# Side-Chain Changes in a Minibinder Against a Thioredoxin-like Protein

The target is a thioredoxin-like domain-containing protein from unclassified Brevundimonas.

Target sequence: MLHSRREIVAGLGAAAVVPDTPRDFGGLAGQSHLRLGRSGPVAARLETSVDFLLIYYGAAWCGPCRIFMPTLKAAYPSLAGGRHRTEVVYVGDDNSHAATLDYASQTGMPWLIAPHAMARRSRFLSRLRGRSLPGMVLLNRNGGIETTSWARPDDSRPYQALERILAKVR

Starting binder sequence: QDEAEREFLKALEKHLKEFKKMLAEAKKNGGKKDHFDERDLEYMEEQYEFLKRLVKKYEKRRRR

This is the structural model for those sequences.
């Protein structure tokens, strides 16, 4: 069940050898997310066949996020079914787990949803986002950033980023 | 691939219409207590203009 992992040894001057870097999207693949099922949220994990993970940062209270959502939903078939299969995970700055789930249900999110505790406590997810919403970060399997919507911490351009992401992953 | 792009364009066109309506409503309510702040409204207008250009780009690709 568990596989051995090789940790990157930080600070060494030797060649940065990462021969067995886990393909775990910065640890996110090993964590349990949620997906909306017919009767409510169910536990779900990132599938091993996924090539890219698109982190969608938003919140139920965020007007611009609610406005952007329909465009991301429209893109999802192209993301999930593209040449380079791309999954989406919602990472919410919502006030509670219930708020996250209500928002996801109300909008019919077709993708993964980070549980509120994960969204709030993950240092990896926190390091990736800027200060404004909505925002997006496209990760490769090694957890590296392929694309970010933040031109500056306070300036997120989600439609521009989505265009670049679609060009890369279709 | 072409079918996915066509469906995306259809969704973008529908969304563009809805976005225009929401933006017009937000502008009318800009001074009310549930309004967007001025920065949110300016941001929304910039995103709307980019979405218009994106729809035009996909329309041109289809017409070729």
């Amino acid at each position: 069940m568990l596989h051995s992992r090789r940790e990157i040894v930080a600070g060494l001057g030797a060649a940065a050898v990462v021969p067995d870097t886990p393909r775990d999207f910065g640890g996110l693949a090993g964590q349990s997310h949620l997906r909306l099922g017919r009767s409510g949220p169910v536990a779900a994990r990132l599938e091993t066949s996924v090539d890219f993970l698109l982190i969608y940062y938003g919140a139920a209270w965020c007007g611009p996020c609610r406005i952007f959502m329909p465009t991301l939903k429209a893109a999802y078939p192209s993301l999930a079914g593209g040449r380079h299969r791309t999954e989406v995970v919602y990472v919410g700055d919502d006030n509670s787990h219930a708020a996250t789930l209500d928002y996801a249900s109300q909008t019919g999110m077709p993708w993964l949803i980070a549980p509120h505790a994960m969204a709030r406590r993950s240092r990896f997810l926190s390091r990736l986002r800027g200060r404004s919403l909505p925002g997006m970060v496209l990760l490769n399997r090694n957890g590296g950033i392929e694309t970010t919507s933040w031109a500056r911490p306070d300036d997120s351009r989600p439609y521009q980023a989505l265009e670049r992401i679609l060009a890369k992953v279709r | 691939q072409d079918e996915a792009e066509r469906e995306f364009l259809k969704a973008l066109e529908k969304h563009l219409k809805e976005f225009k309506k929401m933006l017009a409503e937000a502008k009318k309510n800009g001074g009310k207590k549930d309004h967007f702040d001025e920065r949110d409204l300016e941001y929304m207008e910039e995103q709307y203009e980019f979405l218009k250009r994106l729809v035009k780009k996909y329309e041109k690709r289809r017409r070729r």

The structures and the outcomes described here were all computed with a structure prediction model, and no experiment has confirmed any of them.

Step 1. Glutamine in place of Leu54, on helix 2 of the binder, was likely a setback, of plain size in the prediction. The starting design therefore remained the best design so far. Leu54 had packed against the target's Glu163, whereas the glutamine could not be placed with confidence. Glutamine is about as long as leucine but polar, so the loss probably reflects weaker nonpolar packing at this spot.

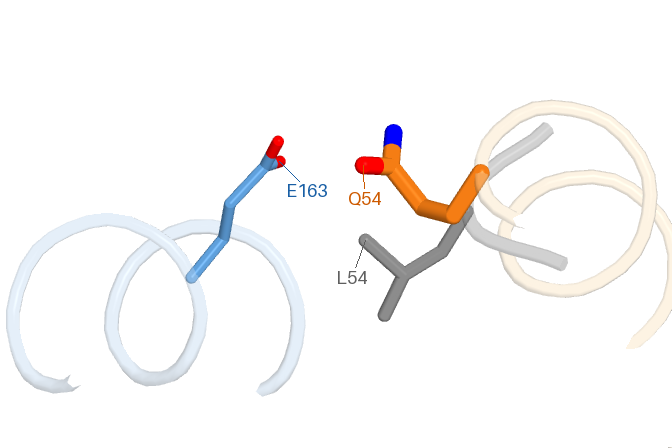
Close-up of glutamine (orange) in place of the binder's Leu54 (gray), with the target's Glu163 in blue. Throughout, dashed lines are the polar contacts of just the one model drawn; the discussion ignores those that don't recur across predictions.

Step 2. After glutamic acid in place of Phe50, on helix 2, the binder was predicted to hold on to the target far more tightly than the starting design did. The change was kept, giving a new best design so far. Phe50 had packed on the target's Tyr159 and Gln160. Glu50 still touched both and added a hydrogen bond to Gln160, a polar partner that phenylalanine cannot satisfy, which may account for the gain. It came despite two losses on helix 1: Ala11's packing on the target's Ala74 and His15's hydrogen bond to Thr71.

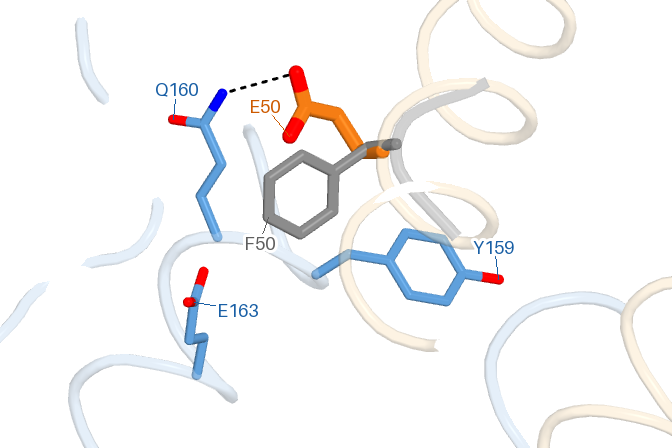
Close-up of glutamic acid in place of the binder's Phe50, with the target's Tyr159, Gln160 and Glu163.

Step 3. The predicted binding outcome for tyrosine in place of Phe8, on helix 1, with the best design so far as the point of comparison, was a wash. The change was not carried forward. Phe8 had packed on the target's Ala74, Ala75 and Leu166, and Tyr8 kept all three contacts while adding a hydrogen bond to Glu163. Elsewhere, the binder's Tyr58 stopped packing on Arg170. The aromatic ring was common to both versions, which may be why so little changed.

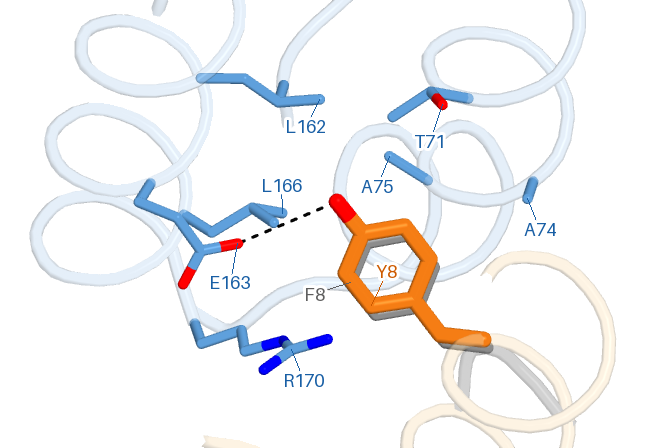
Close-up of tyrosine in place of the binder's Phe8, with the target's Thr71, Ala74, Ala75, Leu162, Glu163, Leu166 and Arg170.

Step 4. Following aspartic acid in place of Tyr43, on helix 2, the complex with the target was predicted to be much less stable. The design from step 2 stayed in place. Tyr43 had packed on the target's Pro64 and used its side chain to hydrogen-bond to the backbone of Ser156. Asp43 made no lasting contact with the target. Aspartic acid is small, charged and without a ring, so it probably could not replace the tyrosine's packing against proline.

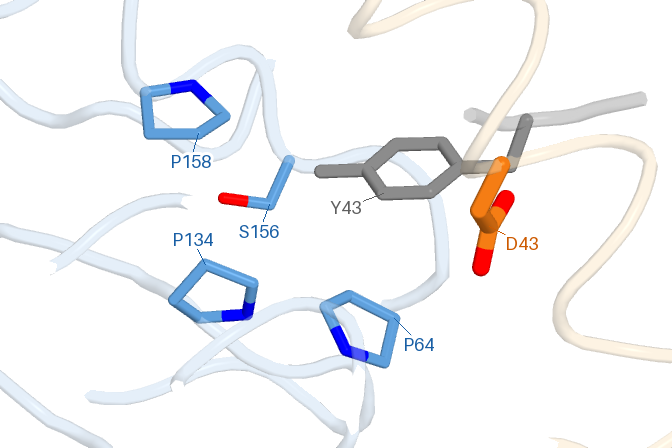
Close-up of aspartic acid in place of the binder's Tyr43, with the target's Pro64, Pro134, Ser156 and Pro158.

Step 5. Relative to the best design so far, alanine in place of His35, in the loop between the binder's helices, seemed in the prediction to leave complex formation with the target unaffected. It was not carried forward. His35 had packed on the target's Trp61, and the much smaller alanine lost that contact. Since the outcome hardly moved, the histidine's side chain probably contributed little here.

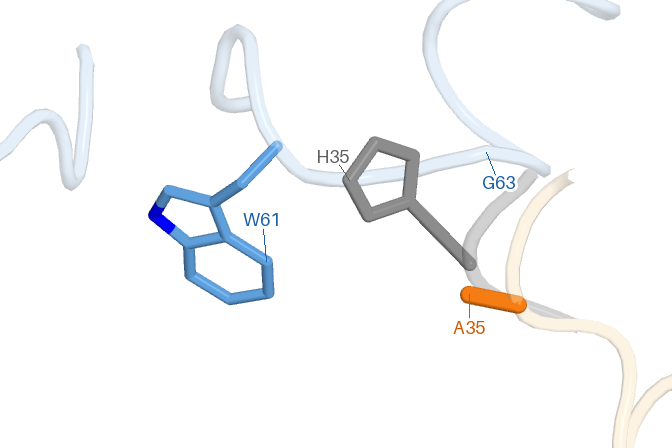
Close-up of alanine in place of the binder's His35, with the target's Trp61 and Gly63.

Step 6. On helix 1, leucine in place of Phe19 in the binder was predicted to weaken binding to the target, and by a large margin. The best design so far did not change. Both side chains packed on the target's Ile67, so the listed contacts alone do not explain the size of the drop. Leucine is smaller and lacks an aromatic ring, and it may simply have filled the space less well.

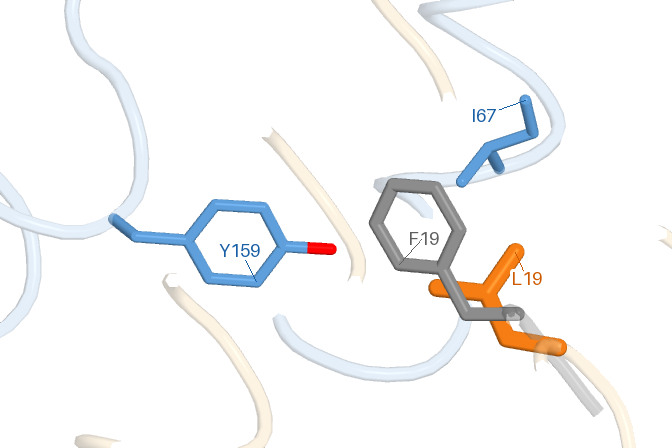
Close-up of leucine in place of the binder's Phe19, with the target's Ile67 and Tyr159.

Step 7. Leucine in place of His15, on helix 1, was likely an improvement, of plain size in the prediction. It was kept, so the best design so far now carried both Glu50 and Leu15. His15 had hydrogen-bonded to the backbone of the target's Ile67 and packed on Ile67 and Pro70. Leu15 gave up that hydrogen bond and packed on Pro70 and Thr71 instead, while the binder's Leu12 lost its own contact with Thr71. The gain may come from placing a nonpolar side chain against a largely nonpolar patch.

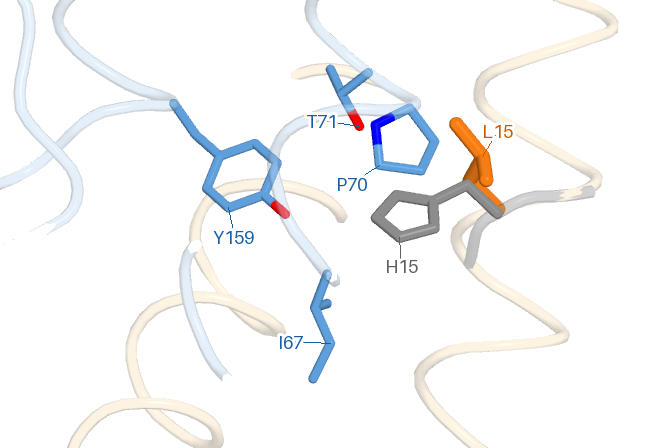
Close-up of leucine in place of the binder's His15, with the target's Ile67, Pro70, Thr71 and Tyr159.

Step 8. After phenylalanine in place of Glu50, which restored the starting residue on helix 2, the binder was predicted to hold on to the target far more loosely than the best design so far did. Glu50 was retained. It had packed on the target's Gln160 and hydrogen-bonded to it, while Phe50 packed on Tyr159 only. The binder's Gln47 gained contacts with Ile67 and Tyr159, but Phe19, Met22 and Asp40 lost theirs with Tyr159, Ile67 and Pro64 respectively. The missing polar partner for Gln160 is again a likely reason.

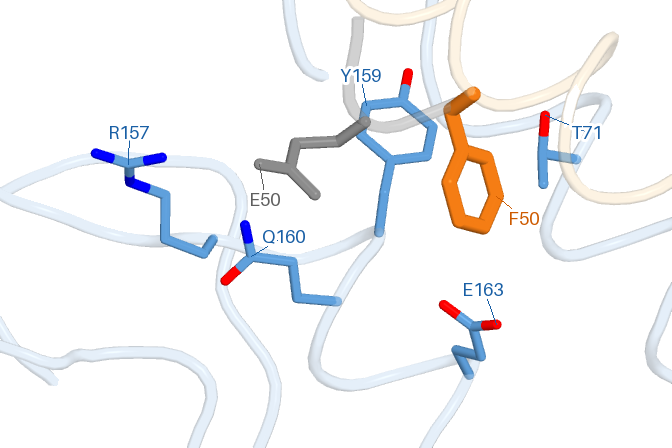
Close-up of phenylalanine in place of the binder's Glu50, with the target's Thr71, Arg157, Tyr159, Gln160 and Glu163.

Step 9. The predicted binding outcome for asparagine in place of Gln47, on helix 2, with the best design so far as the point of comparison, was a large loss. The change was dropped. Gln47 had packed on the target's Tyr159, while Asn47 made only marginal contact with Tyr159 and Ile67. Phe19, Met22 and Asp40 in the binder also lost contacts, with Tyr159, Ile67 and Pro64. Asparagine has the same amide group on a shorter side chain, so reach was probably what went missing.

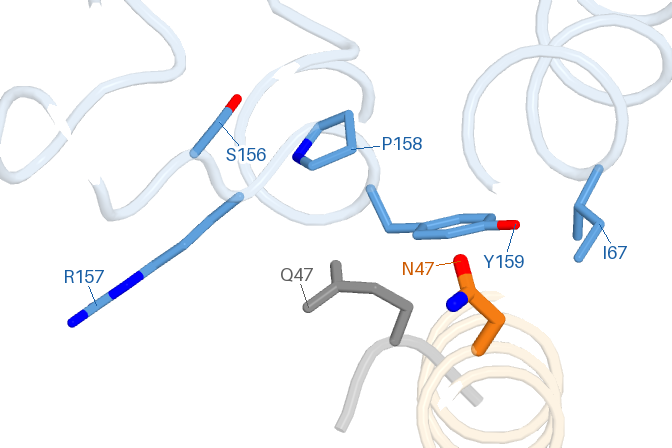
Close-up of asparagine in place of the binder's Gln47, with the target's Ile67, Ser156, Arg157, Pro158 and Tyr159.

Step 10. Following methionine in place of Leu15, on helix 1, the complex with the target was predicted to be less stable, by a plain margin. Leu15 stayed. Both residues packed on the target's Pro70 and Thr71, so the contacts do not explain the difference. Methionine is also nonpolar but more flexible, which may make its packing less favorable.

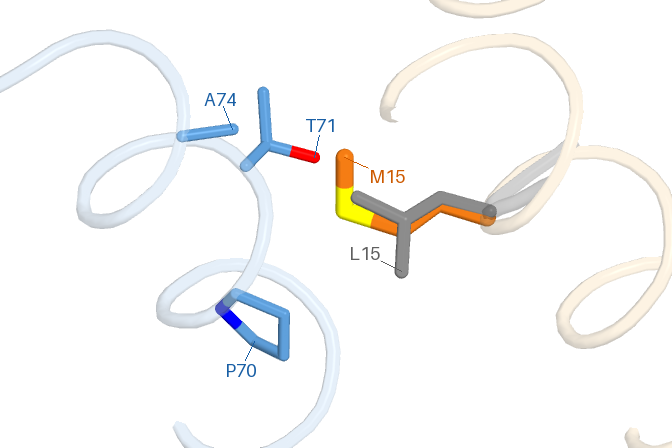
Close-up of methionine in place of the binder's Leu15, with the target's Pro70, Thr71 and Ala74.

Step 11. Relative to the best design so far, leucine in place of Ala26, on helix 1, seemed in the prediction to favor complex formation with the target, by a plain margin. It was kept, joining Glu50 and Leu15. Neither Ala26 nor Leu26 made a steady contact with the target. The one listed difference was that the binder's Phe36, in the loop, now packed on Gly63. The larger nonpolar side chain may have helped indirectly, within the binder itself, but the contacts do not settle this.

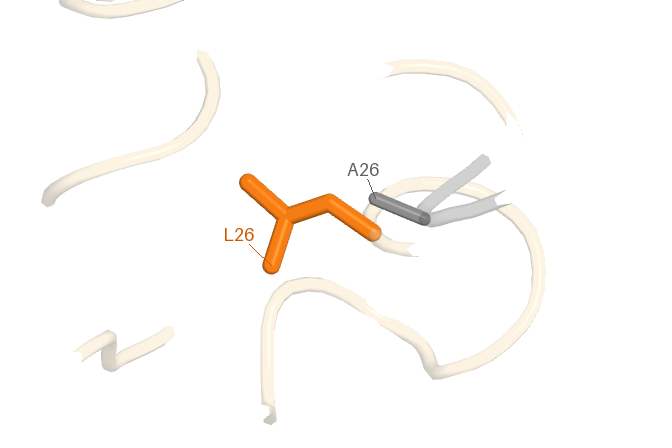
Close-up of leucine in place of the binder's Ala26, with no target residue close enough to be drawn.

Step 12. On helix 1, asparagine in place of Ala11 in the binder was predicted to leave binding to the target as it was. It was not adopted. Ala11 had only grazed the target's Ala74, and the larger Asn11 packed on it more fully. The added contact brought no clear benefit, perhaps because a polar side chain gains little against alanine.

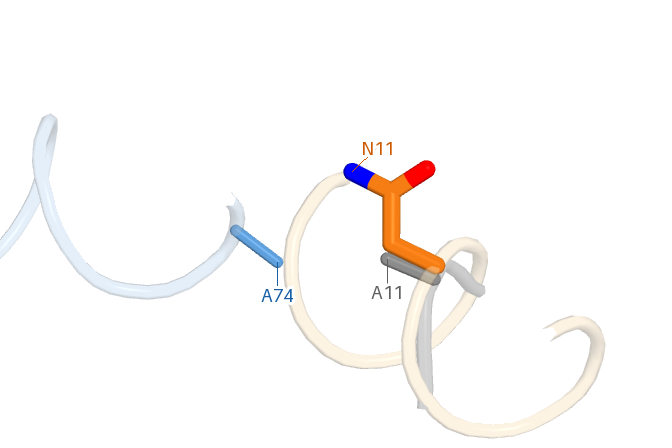
Close-up of asparagine in place of the binder's Ala11, with the target's Ala74.

Step 13. Phenylalanine in place of Glu50, tried again on helix 2 now that Leu26 was present, was likely a setback, and a large one in the prediction. Glu50 was retained once more. Both residues packed on the target's Tyr159 and Gln160, but only Glu50 hydrogen-bonded to Gln160. The binder's Phe19 also lost its packing on Tyr159. The loss of that polar interaction fits the outcome here as it did before.

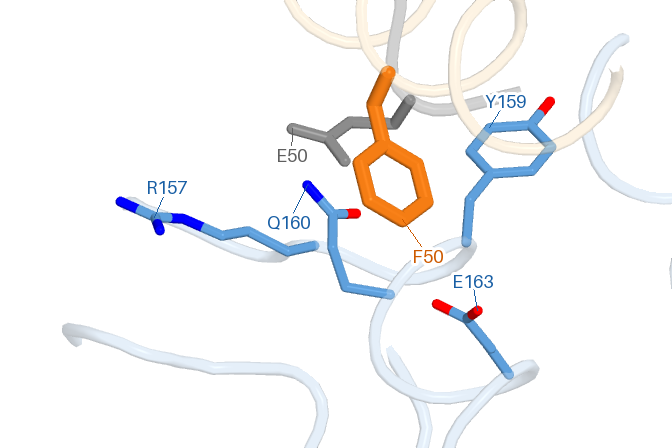
Close-up of phenylalanine in place of the binder's Glu50 in the later design, with the target's Arg157, Tyr159, Gln160 and Glu163.

Step 14. After tyrosine in place of Phe8, repeated on helix 1 in the later design, the binder was predicted to hold on to the target about as tightly as the best design so far did. Phe8 remained. Tyr8 again packed on Ala74, Ala75 and Leu166, this time without a hydrogen bond of its own. Nearby, the binder's Tyr58 gained packing and a hydrogen bond with Glu163, while Lys57 lost its packing there. The shared aromatic ring again probably matters more than the added hydroxyl.

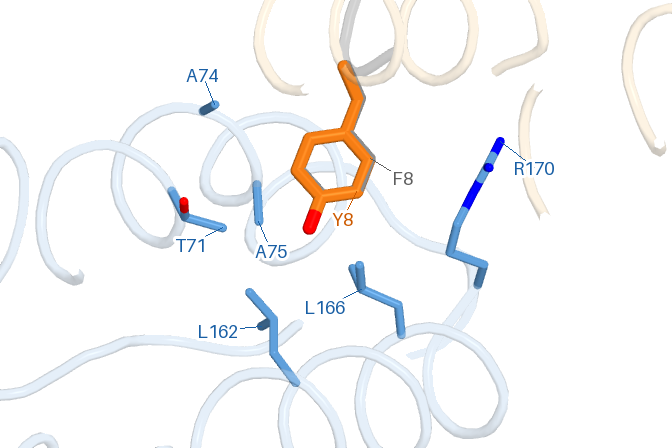
Close-up of tyrosine in place of the binder's Phe8 in the later design, with the target's Thr71, Ala74, Ala75, Leu162, Leu166 and Arg170.

Step 15. The predicted binding outcome for aspartic acid in place of Glu5, on helix 1, with the best design so far as the point of comparison, was a wash. Glu5 was left in place. Both residues formed a salt bridge with the target's Arg170. The shared negative charge is the likely reason the shorter side chain served equally well.

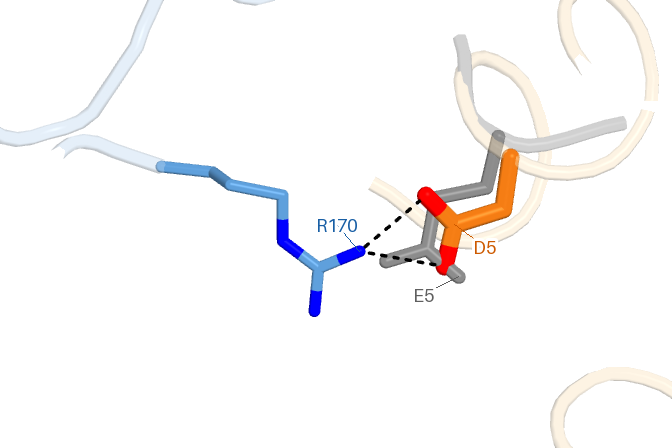
Close-up of aspartic acid in place of the binder's Glu5, with the target's Arg170.

Step 16. Following glycine in place of Ala4, near the start of helix 1, the complex with the target was predicted to be equally stable. The change was not carried forward. Ala4 had made only a slight contact with the target's Ser78, and Gly4 made none. So small a contact probably had little to give up.

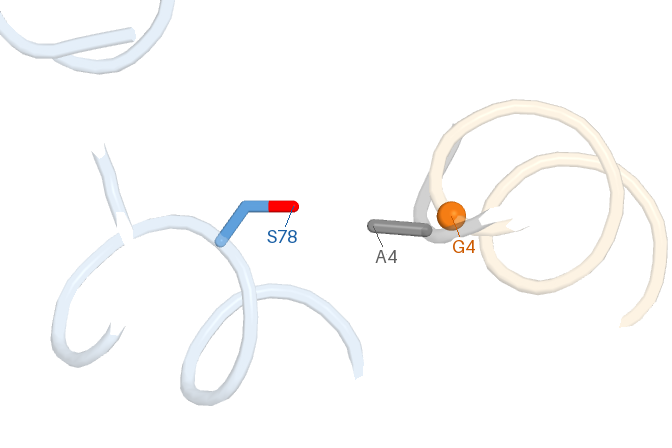
Close-up of glycine in place of the binder's Ala4, with the target's Ser78.

The overall best was the design reached at step 11, with Glu50, Leu15 and Leu26 in place of the starting Phe50, His15 and Ala26. It was predicted to bind far better than the starting design, and its modelled interface is a confident one.

Final binder sequence: QDEAEREFLKALEKLLKEFKKMLAELKKNGGKKDHFDERDLEYMEEQYEELKRLVKKYEKRRRR

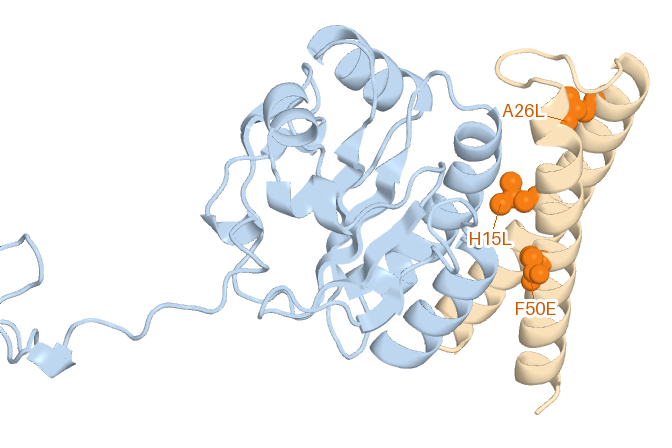
The whole final complex, with the target in pale blue, the binder in pale orange and the side chains that differ from the start as orange spheres.

What this target wants from a binder, as far as the predictions go, is nonpolar packing with well-placed polar contacts. On helix 1, they favor leucine at position 15, against the target's Pro70 and Thr71, over both histidine and methionine. They favor phenylalanine over leucine at 19, beside Ile67 and Tyr159. An aromatic residue suits position 8, near Ala74, Ala75 and Leu166, with phenylalanine and tyrosine about equal.

On helix 2, the predictions favor glutamic acid at 50, where it can both touch and hydrogen-bond to Gln160; phenylalanine fared far worse in every comparison. They also favor glutamine at 47 for its reach to Tyr159, tyrosine at 43 for Pro64 and the backbone of Ser156, and leucine at 54 beside Glu163.

The main things to avoid are a shortened side chain at 47, a small charged one at 43, a polar one at 54 and a purely nonpolar one at 50. Positions 4, 11 and 35 tolerated the single changes tried, and position 5 kept its salt bridge to Arg170 with either acidic residue. Leucine at 26 was favored without touching the target, so contacts alone do not tell the whole story. Other modelled contacts, such as those of Met22, Phe36, Met44 and Leu51, were never varied, and their importance remains open.